Design review of a minibinder against a bacterial M67 family peptidase

The target is a bacterial M67 family peptidase, possibly a single domain of the full protein. The site is formed mainly by helices and loops, and it mixes aromatic and aliphatic side chains with charged ones, most of them acidic.

Target sequence: MPDALWLSPAHLDAIIEHARIHKPLEACGILAGDGEGRVREVFLMDNAEHSPTLYMMDSREQFRVFDEIDREGLELVAIFHSHPHSPAVPSPRDCELAFYPDALYLIVSLMDEQPDCHAYRIVDNQVEEAEIVVTGEDELP

Starting design, a 93-residue minibinder: DLSREELEELLRRNERRARRLKQLLVWLMRQYEVAEEIYDERFEDRDPDDDDEEEERRWERYLANMKEDIAEVMRKWERVRRRVRELRRRLRQ

Structure prediction before any mutation:
């Protein structure tokens, strides 16, 4: 399990824009990459719940995305979702929905005009903050 | 006819595929359990004044679709497992 979430400015911009487009509903998606926490691909997804306080990813879309991740030789790195009107802190519900124990959880808050992003490790209802490192793709080997 | 090396590579690919399908199956089953709990809590003790009939039907549809998707992933996993057993048998001969 990686200690940090590594992504490019373009990845982060896409995630934030997706969250903005869906406001006031929660947005969600999947981040894939290498086993060292480096994001290579962002899968922007629709929230099947259509809710401002809950996200649920469609199971057929999850299967399609995981199948694509496998075909590309990538791994699941993180799940992201947005909080349109609350801080970037996991709620008790977010902890219940943390089904992927090996993934990080990136939360984008749009509570304030300036987006606020935090990443977390969530295992057995234990929450530990992880670092977000924004870097260009040319710094990868 | 495939060479031994080609059979070994095909086995490794199918073993990875089987493992990933099983992992997805486990995750979807956990999601179904939690979604079912949310549904039960939300609509079991319903207030007749609540405006949630459409939401209840949407949740029922979501649960039904997830159950069908789990069954499909399980069938795919079973097919890949059968292929793995066949490849292992051929490599032992």
């Amino acid at each position: 399990m990686p200690d940090a979430l590594w992504l490019s400015p373009a990845h982060l911009d896409a995630i934030i824009e997706h969250a903005r487009i869906h406001k006031p509903l929660e947005a969600c998606g999947i981040l894939a990459g290498d086993g060292e926490g480096r994001v290579r691909e962002v899968f922007l997804m629709d929230n099947a719940e259509h809710s401002p306080t809950l996200y649920m990813m469609d199971s057929r879309e999850q299967f399609r995305v995981f199948d694509e991740i496998d075909r590309e030789g990538l791994e699941l790195v993180a799940i992201f979702h947005s909080h349109p009107h609350s801080p970037a802190v996991p709620s008790p519900r977010d902890c219940e929905l943390a089904f992927y124990p090996d993934a990080l959880y990136l939360i984008v808050s749009l509570m304030d005009e300036q987006p606020d992003c935090h990443a977390y490790r969530i295992v057995d209802n234990q929450v530990e903050e992880a670092e977000i490192v924004v870097t260009g793709e040319d710094e990868l080997p | 006819d495939l060479s031994r090396e080609e059979l070994e590579e095909l086995l490794r690919r199918n073993e990875r595929r089987a493992r990933r399908l099983k992992q997805l199956l486990v995750w979807l089953m956990r999601q179904y359990e939690v979604a079912e709990e949310i549904y039960d809590e939300r609509f079991e003790d319903r207030d007749p004044d609540d405006d949630d009939e459409e939401e209840e039907r949407r949740w029922e549809r979501y649960l039904a679709n997830m159950k069908e998707d789990i069954a499909e992933v399980m069938r795919k996993w079973e097919r890949v497992r059968r292929r793995v057993r066949e490849l292992r048998r051929r490599l032992r001969q």

The binder engages the site with its first and second helices. Each candidate makes substitutions in the best design so far and is compared with it. All structures and binding effects are computed, with none measured by experiment.

1. The R20I/R30A/V34F variant is predicted to bind about as well as the starting design and is not kept. On the first helix, I20 gives up a salt bridge to target D70 but reaches target F66, while A30 still touches target F99. Where valine met only target L97, F34 also meets L54, M56 and R93. The added nonpolar contact may offset the lost charge pair.

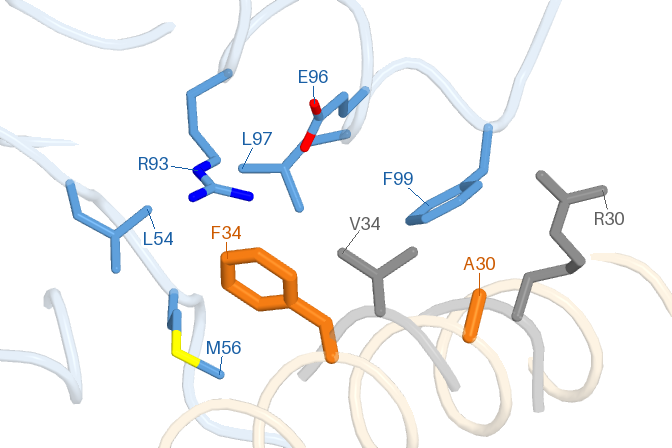
V34F and R30A, with old side chains in gray, new ones in orange, and target L54, M56, R93, E96, L97 and F99 in blue. Dashes in these pictures mark polar contacts in a single prediction; the discussion ignores those that don't recur across predictions.

2. The binder is changed by W27S/R30I/Q31N/I38Y, and the predicted result is a large impairment. No reliable pose emerges, and the candidate is dropped. In the starting design's first helix, W27 covers target F99 and Y100, R30 touches F99, Q31 hydrogen-bonds to target Q62, and I38 lies against target R93. Serine plausibly leaves the aromatic pair uncovered, though any of the substitutions could contribute.

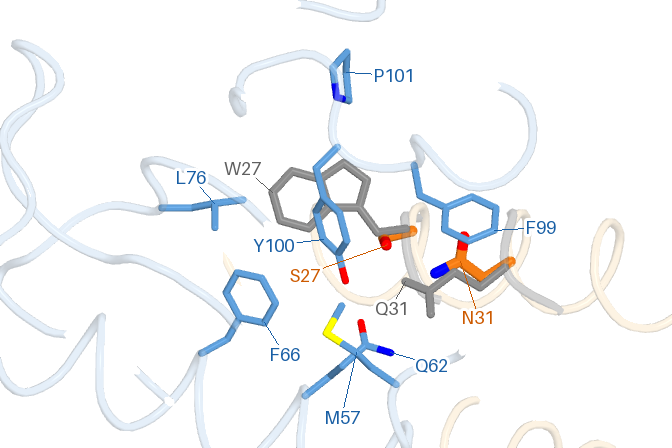
W27S and Q31N, laid onto the earlier design's pose, near target Q62, F99 and Y100.

3. Swapped into the starting design, Q23I/R30L/Y62L impairs modeled binding and is set aside. Binder Q23 has no steady partner to lose, whereas R30 touches target F99 and Y62, on the second helix, rests on target A48 and M56. Leucine may fill that space less well than a ring, but the variant's placement is too uncertain to tell.

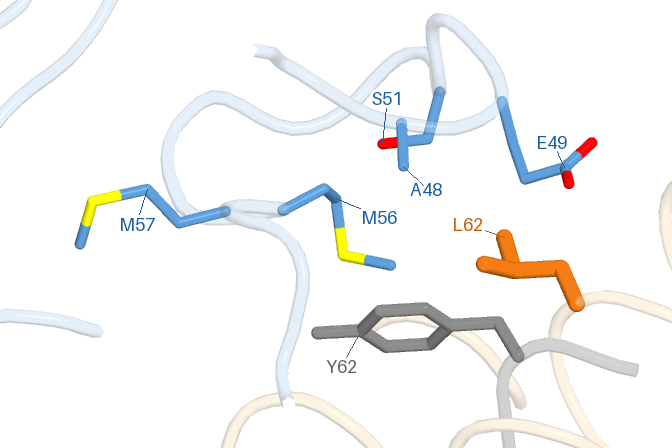
Y62L near target A48, M56 and M57.

4. The affinity of W27F/W59T/N65T/M66Y is estimated to be far lower than that of the starting design, which stays in place. The substitutions remove the tryptophans lying against target F99 and Y100 (binder W27) and target E49 (binder W59), and alter two second-helix residues that graze target S59. Without a dependable pose, the loss cannot be traced to any of them.

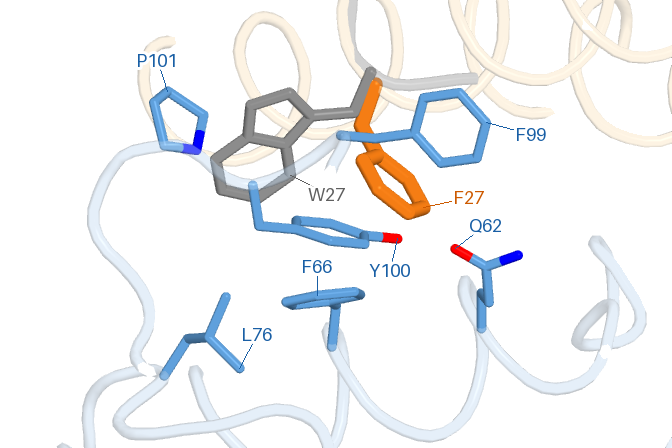
W27F, laid onto the earlier design's pose, near target F66, F99 and Y100.

5. The R16H variant is predicted to bind about as well and is not retained. Arginine at this first-helix position has no lasting contact, and histidine only brushes target D70, consistent with a peripheral role in this design.

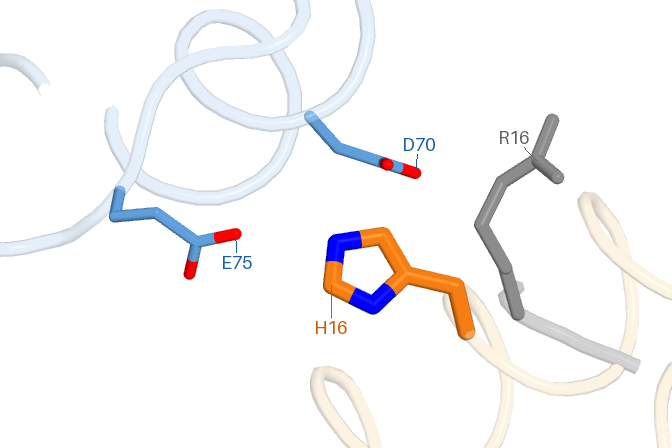
R16H beside target D70 and E75.

6. The binder is changed by W59S, and the predicted result is a large enhancement, making this the best design so far. Tryptophan on the second helix lay against target E49, while serine has no steady contact. Binder Y39 now hydrogen-bonds to E49, and binder M66 settles against target S59. The likely benefit is indirect: removing the bulky ring may let a polar partner reach the carboxylate and the helices seat better.

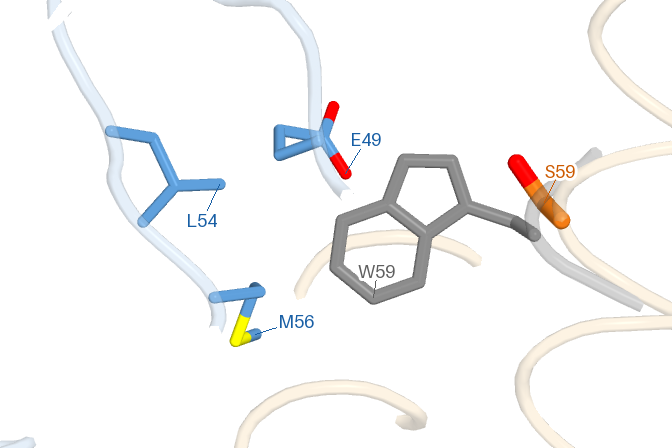
W59S near target E49, L54 and M56.

7. Swapped into the W59S design, R58Y impairs computed binding and is dropped. The second-helix arginine has no steady partner, whereas tyrosine hydrogen-bonds to the backbone of target A48. The contacts do not explain the decline.

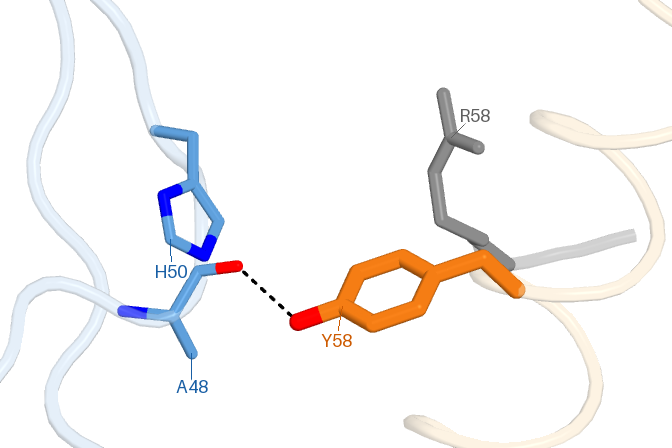
R58Y beside target A48 and H50.

8. The affinity of R17L/R30L/I38Y/E72W is estimated to be far lower than that of the best design so far, and the candidate, which cannot be placed reliably, is discarded. It removes the salt bridges from binder R17 to target D67 and D70 and from binder E72 to target R60. It also alters the residues touching target F99 (binder R30) and target L54 and R93 (binder I38). Lost charge pairing on both helices is a plausible cause, though not an isolated one.

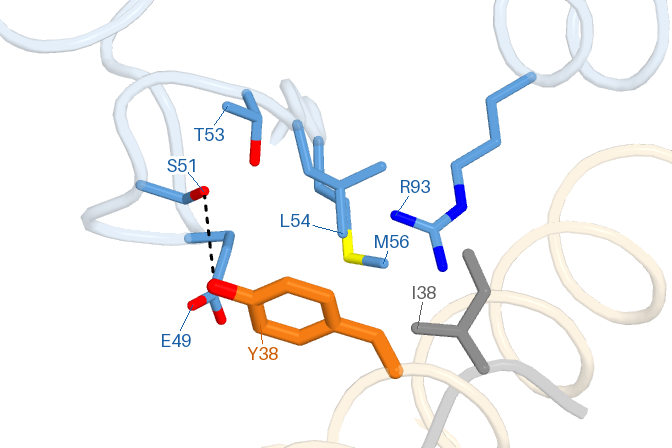
I38Y near target E49, L54, M56 and R93.

9. The R16H/W27I/V34W/D69T variant is predicted to bind better, and all four substitutions carry forward. Where V34 touched only target F99, W34 spreads across L54, M56, R93, E96, L97 and F99 and hydrogen-bonds to E96. Binder I27 meets target F99 as well as Y100, and H16 grazes target D70. Binder T69 keeps the hydrogen bond to target S59 and trades target R60 for F63, while binder E68 takes over the R60 salt bridge. Binder I38 leaves target R93. The indole, with its broad face and hydrogen-bond donor, seems well suited to its mixed patch, but the gain belongs to the set.

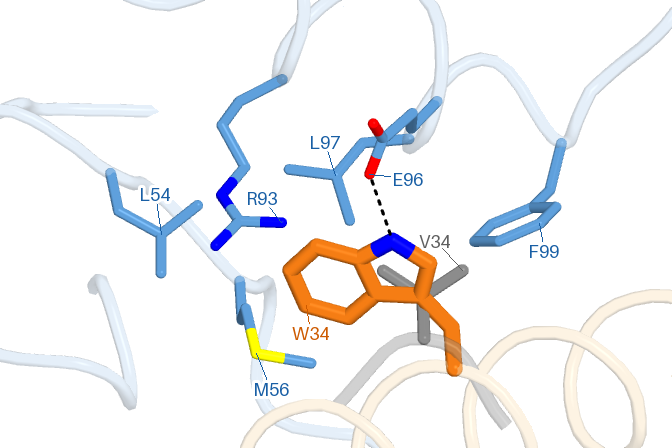
V34W among target L54, M56, R93, E96, L97 and F99.

10. The binder is changed by Q31I/Y39H/V73L/K76Y, and a large impairment is predicted, so the set is rejected. On the first helix, I31 loses the hydrogen bond to target Q62, H39 loses that to target E49, and I27 slips off target F99. On the second, L73 and Y76 still touch target F63, but the salt bridge from position 76 to target D67 is gone. New contacts from binder H16, R17 and R58 apparently fail to make up for these losses.

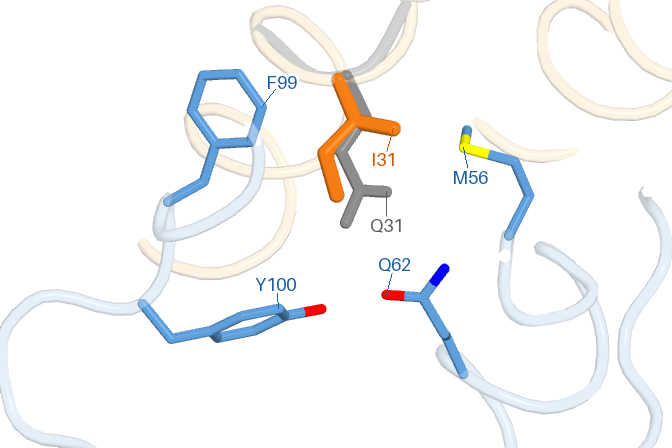
Q31I near target M56, Q62, F99 and Y100.

11. Swapped into the best design so far, D1H/R20L/M66A boosts predicted binding and is adopted. On the first helix, L20 gives up arginine's salt bridge to target D70 and hydrogen bond to the target L74 backbone, but touches target I69 in addition to F66 and D70. Binder H16 now hydrogen-bonds to that backbone and to target E75, and binder R17 leans on D70. Binder H1 has no steady contact, A66 only grazes target S59 as methionine did, and T69 loses its hydrogen bond to that serine. Leucine may suit the nonpolar patch while its neighbors serve the acidic edge.

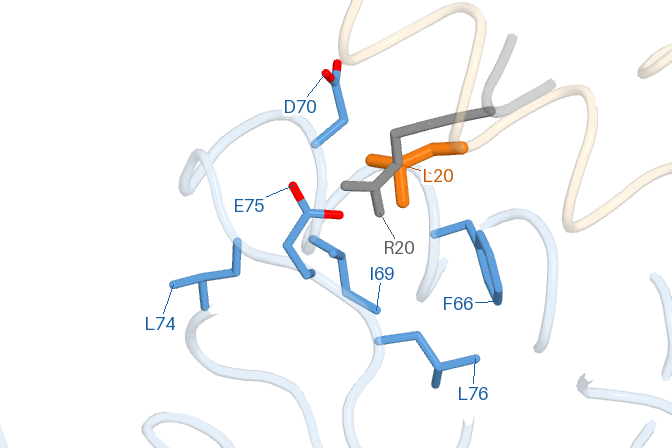
R20L near target F66, I69, D70, L74 and E75.

12. The affinity of Y62F is estimated to be close to that of the best design so far, and tyrosine stays. Phenylalanine still rests on target A48 and M56 but cannot hydrogen-bond to the M57 backbone. Binder Q23 and I27 pick up target P101, and I27 leaves F99. The ring appears to matter more than its hydroxyl.

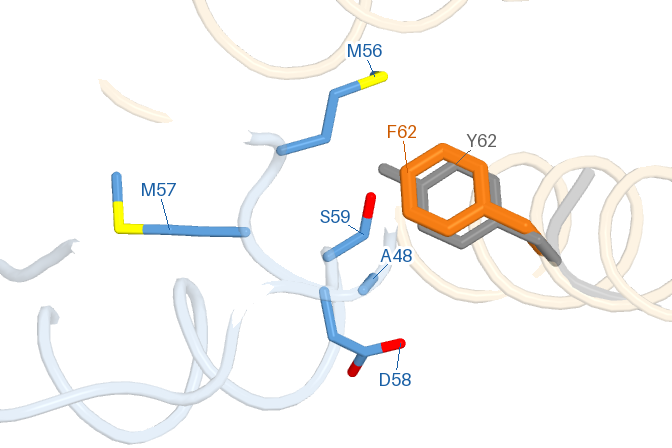
Y62F near target A48, M56 and M57.

13. The Y39H variant is predicted to bind about as well and is not kept. Histidine loses tyrosine's hydrogen bond and packing with target E49, and binder Q23 leaves target L76. That bond seems dispensable here, which suggests that Y39H alone does not account for the decline in candidate 10.

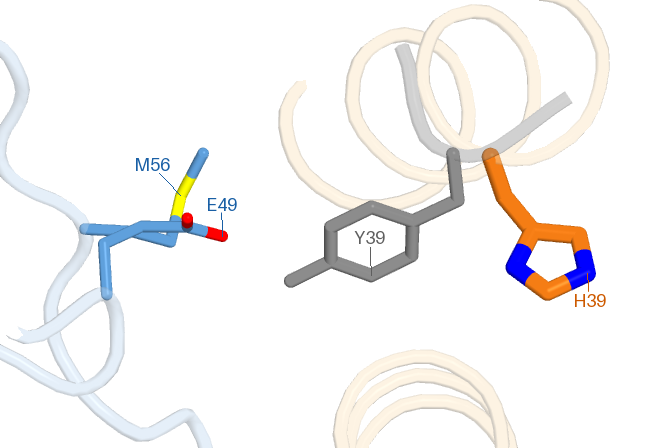
Y39H beside target E49 and M56.

14. The binder is changed by R30F/R58Y/Y62F, with no net effect expected on binding, and the set is not adopted. Binder F30 touches target F99 as arginine did, and F62 stays on target A48 and M56. Binder Y58 gains a hydrogen bond to the A48 backbone, while those from binder positions 62 and 31 to target M57 and S59, respectively, disappear. These changes may cancel, or each may be minor.

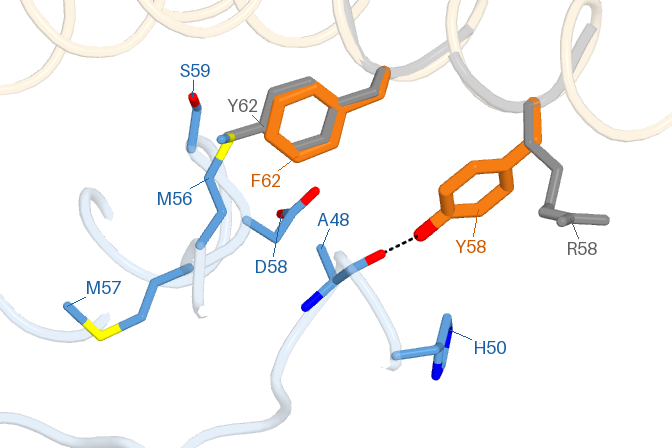
Y62F and R58Y near target A48, H50, M56 and M57.

15. Swapped into the best design so far, R13Q/A66E/T69Q/E72K impairs modeled binding and is dropped. Binder position 13 skims target D70 either way. On the second helix, E66 gains a hydrogen bond to target S59, Q69 trades target F63 for R60, and K72 loses the salt bridge to R60. Binder Q23 and L28 also lose packing. Placing a positive charge near the target arginine is a likely contributor.

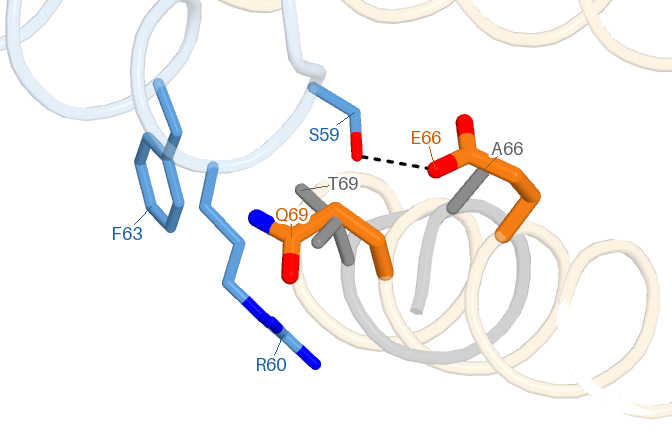
T69Q and A66E near target S59, R60 and F63.

16. The affinity of R13K/L21N/R30K/K76M is estimated to be close to that of the best design so far, which is retained. Binder K13 and K30 keep the arginines' contacts, and N21 loses a marginal touch on target F63. Binder M76 stays against F63 without the salt bridge to target D67. Binder H16 gains a hydrogen bond to target D70, while Q31 loses those to target M57 and S59. Packing may matter more than charge at position 76.

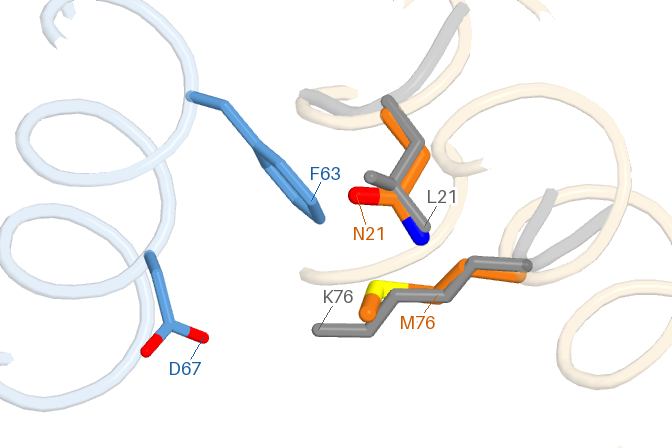
K76M and L21N near target F63 and D67.

17. The R58Y variant is predicted to bind about as well as the best design so far and is not kept. Tyrosine again replaces an unengaged arginine and hydrogen-bonds to the backbone of target A48. The same substitution is unfavorable in candidate 7, so its effect seems to depend on the surrounding sequence.

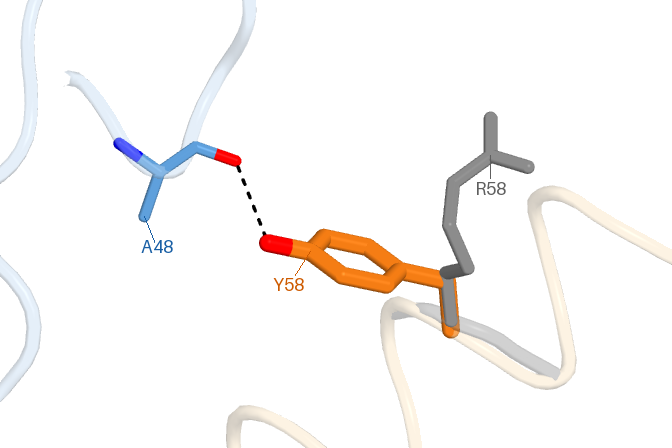
R58Y beside target A48.

The overall best design is candidate 11, which carries D1H/R16H/R20L/W27I/V34W/W59S/M66A/D69T. It is predicted to bind far better than the starting design, and its interface is modeled with confidence.

Final sequence: HLSREELEELLRRNEHRARLLKQLLVILMRQYEWAEEIYDERFEDRDPDDDDEEEERRSERYLANAKETIAEVMRKWERVRRRVRELRRRLRQ

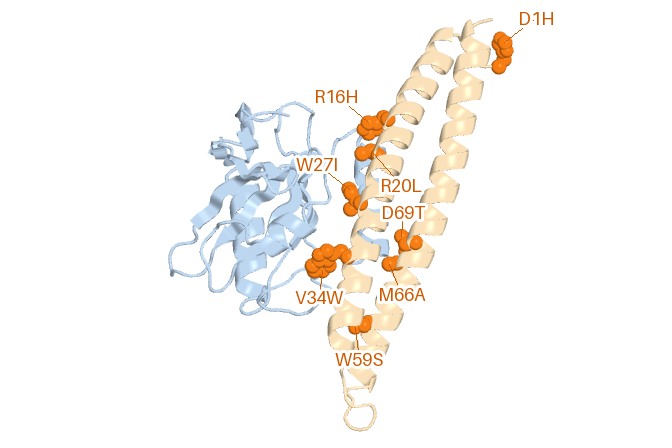
The whole final complex, with the target in pale blue, the binder in pale orange, and side chains that differ from the start as orange spheres.

The predictions favor a largely nonpolar stripe along the binder's first helix. L20 and L24 cover the area around target F66, I27 meets target F99 and Y100, and W34 spans the patch from target M56 to L97 while bonding to E96. The substitutions at 20, 27 and 34 are supported only in combination, and sets containing I20 and F34 together bring no gain. Polar binder residues complete this face, with H16 and R17 at the acidic edge formed by target D70 and E75, and Q31 bonding to target Q62.

On the second helix, the predictions favor serine over tryptophan at position 59, the only gain traced to a single substitution. They also favor an aromatic ring at 62, T69 and V73 against target F63, a long chain such as lysine or methionine at 76, and an acid at 72 opposite target R60. The hydrogen bonds from binder Y39 and Y62 appear individually optional, and tyrosine at 58 offers no predicted benefit.

The changes to avoid, on the evidence of combined substitutions only, are replacing binder R17, Q31 or E72, putting tyrosine at 38, and shrinking position 27 to serine. Position 30 tolerates alanine, lysine and phenylalanine, whereas leucine and isoleucine there occur only in candidates predicted to bind worse.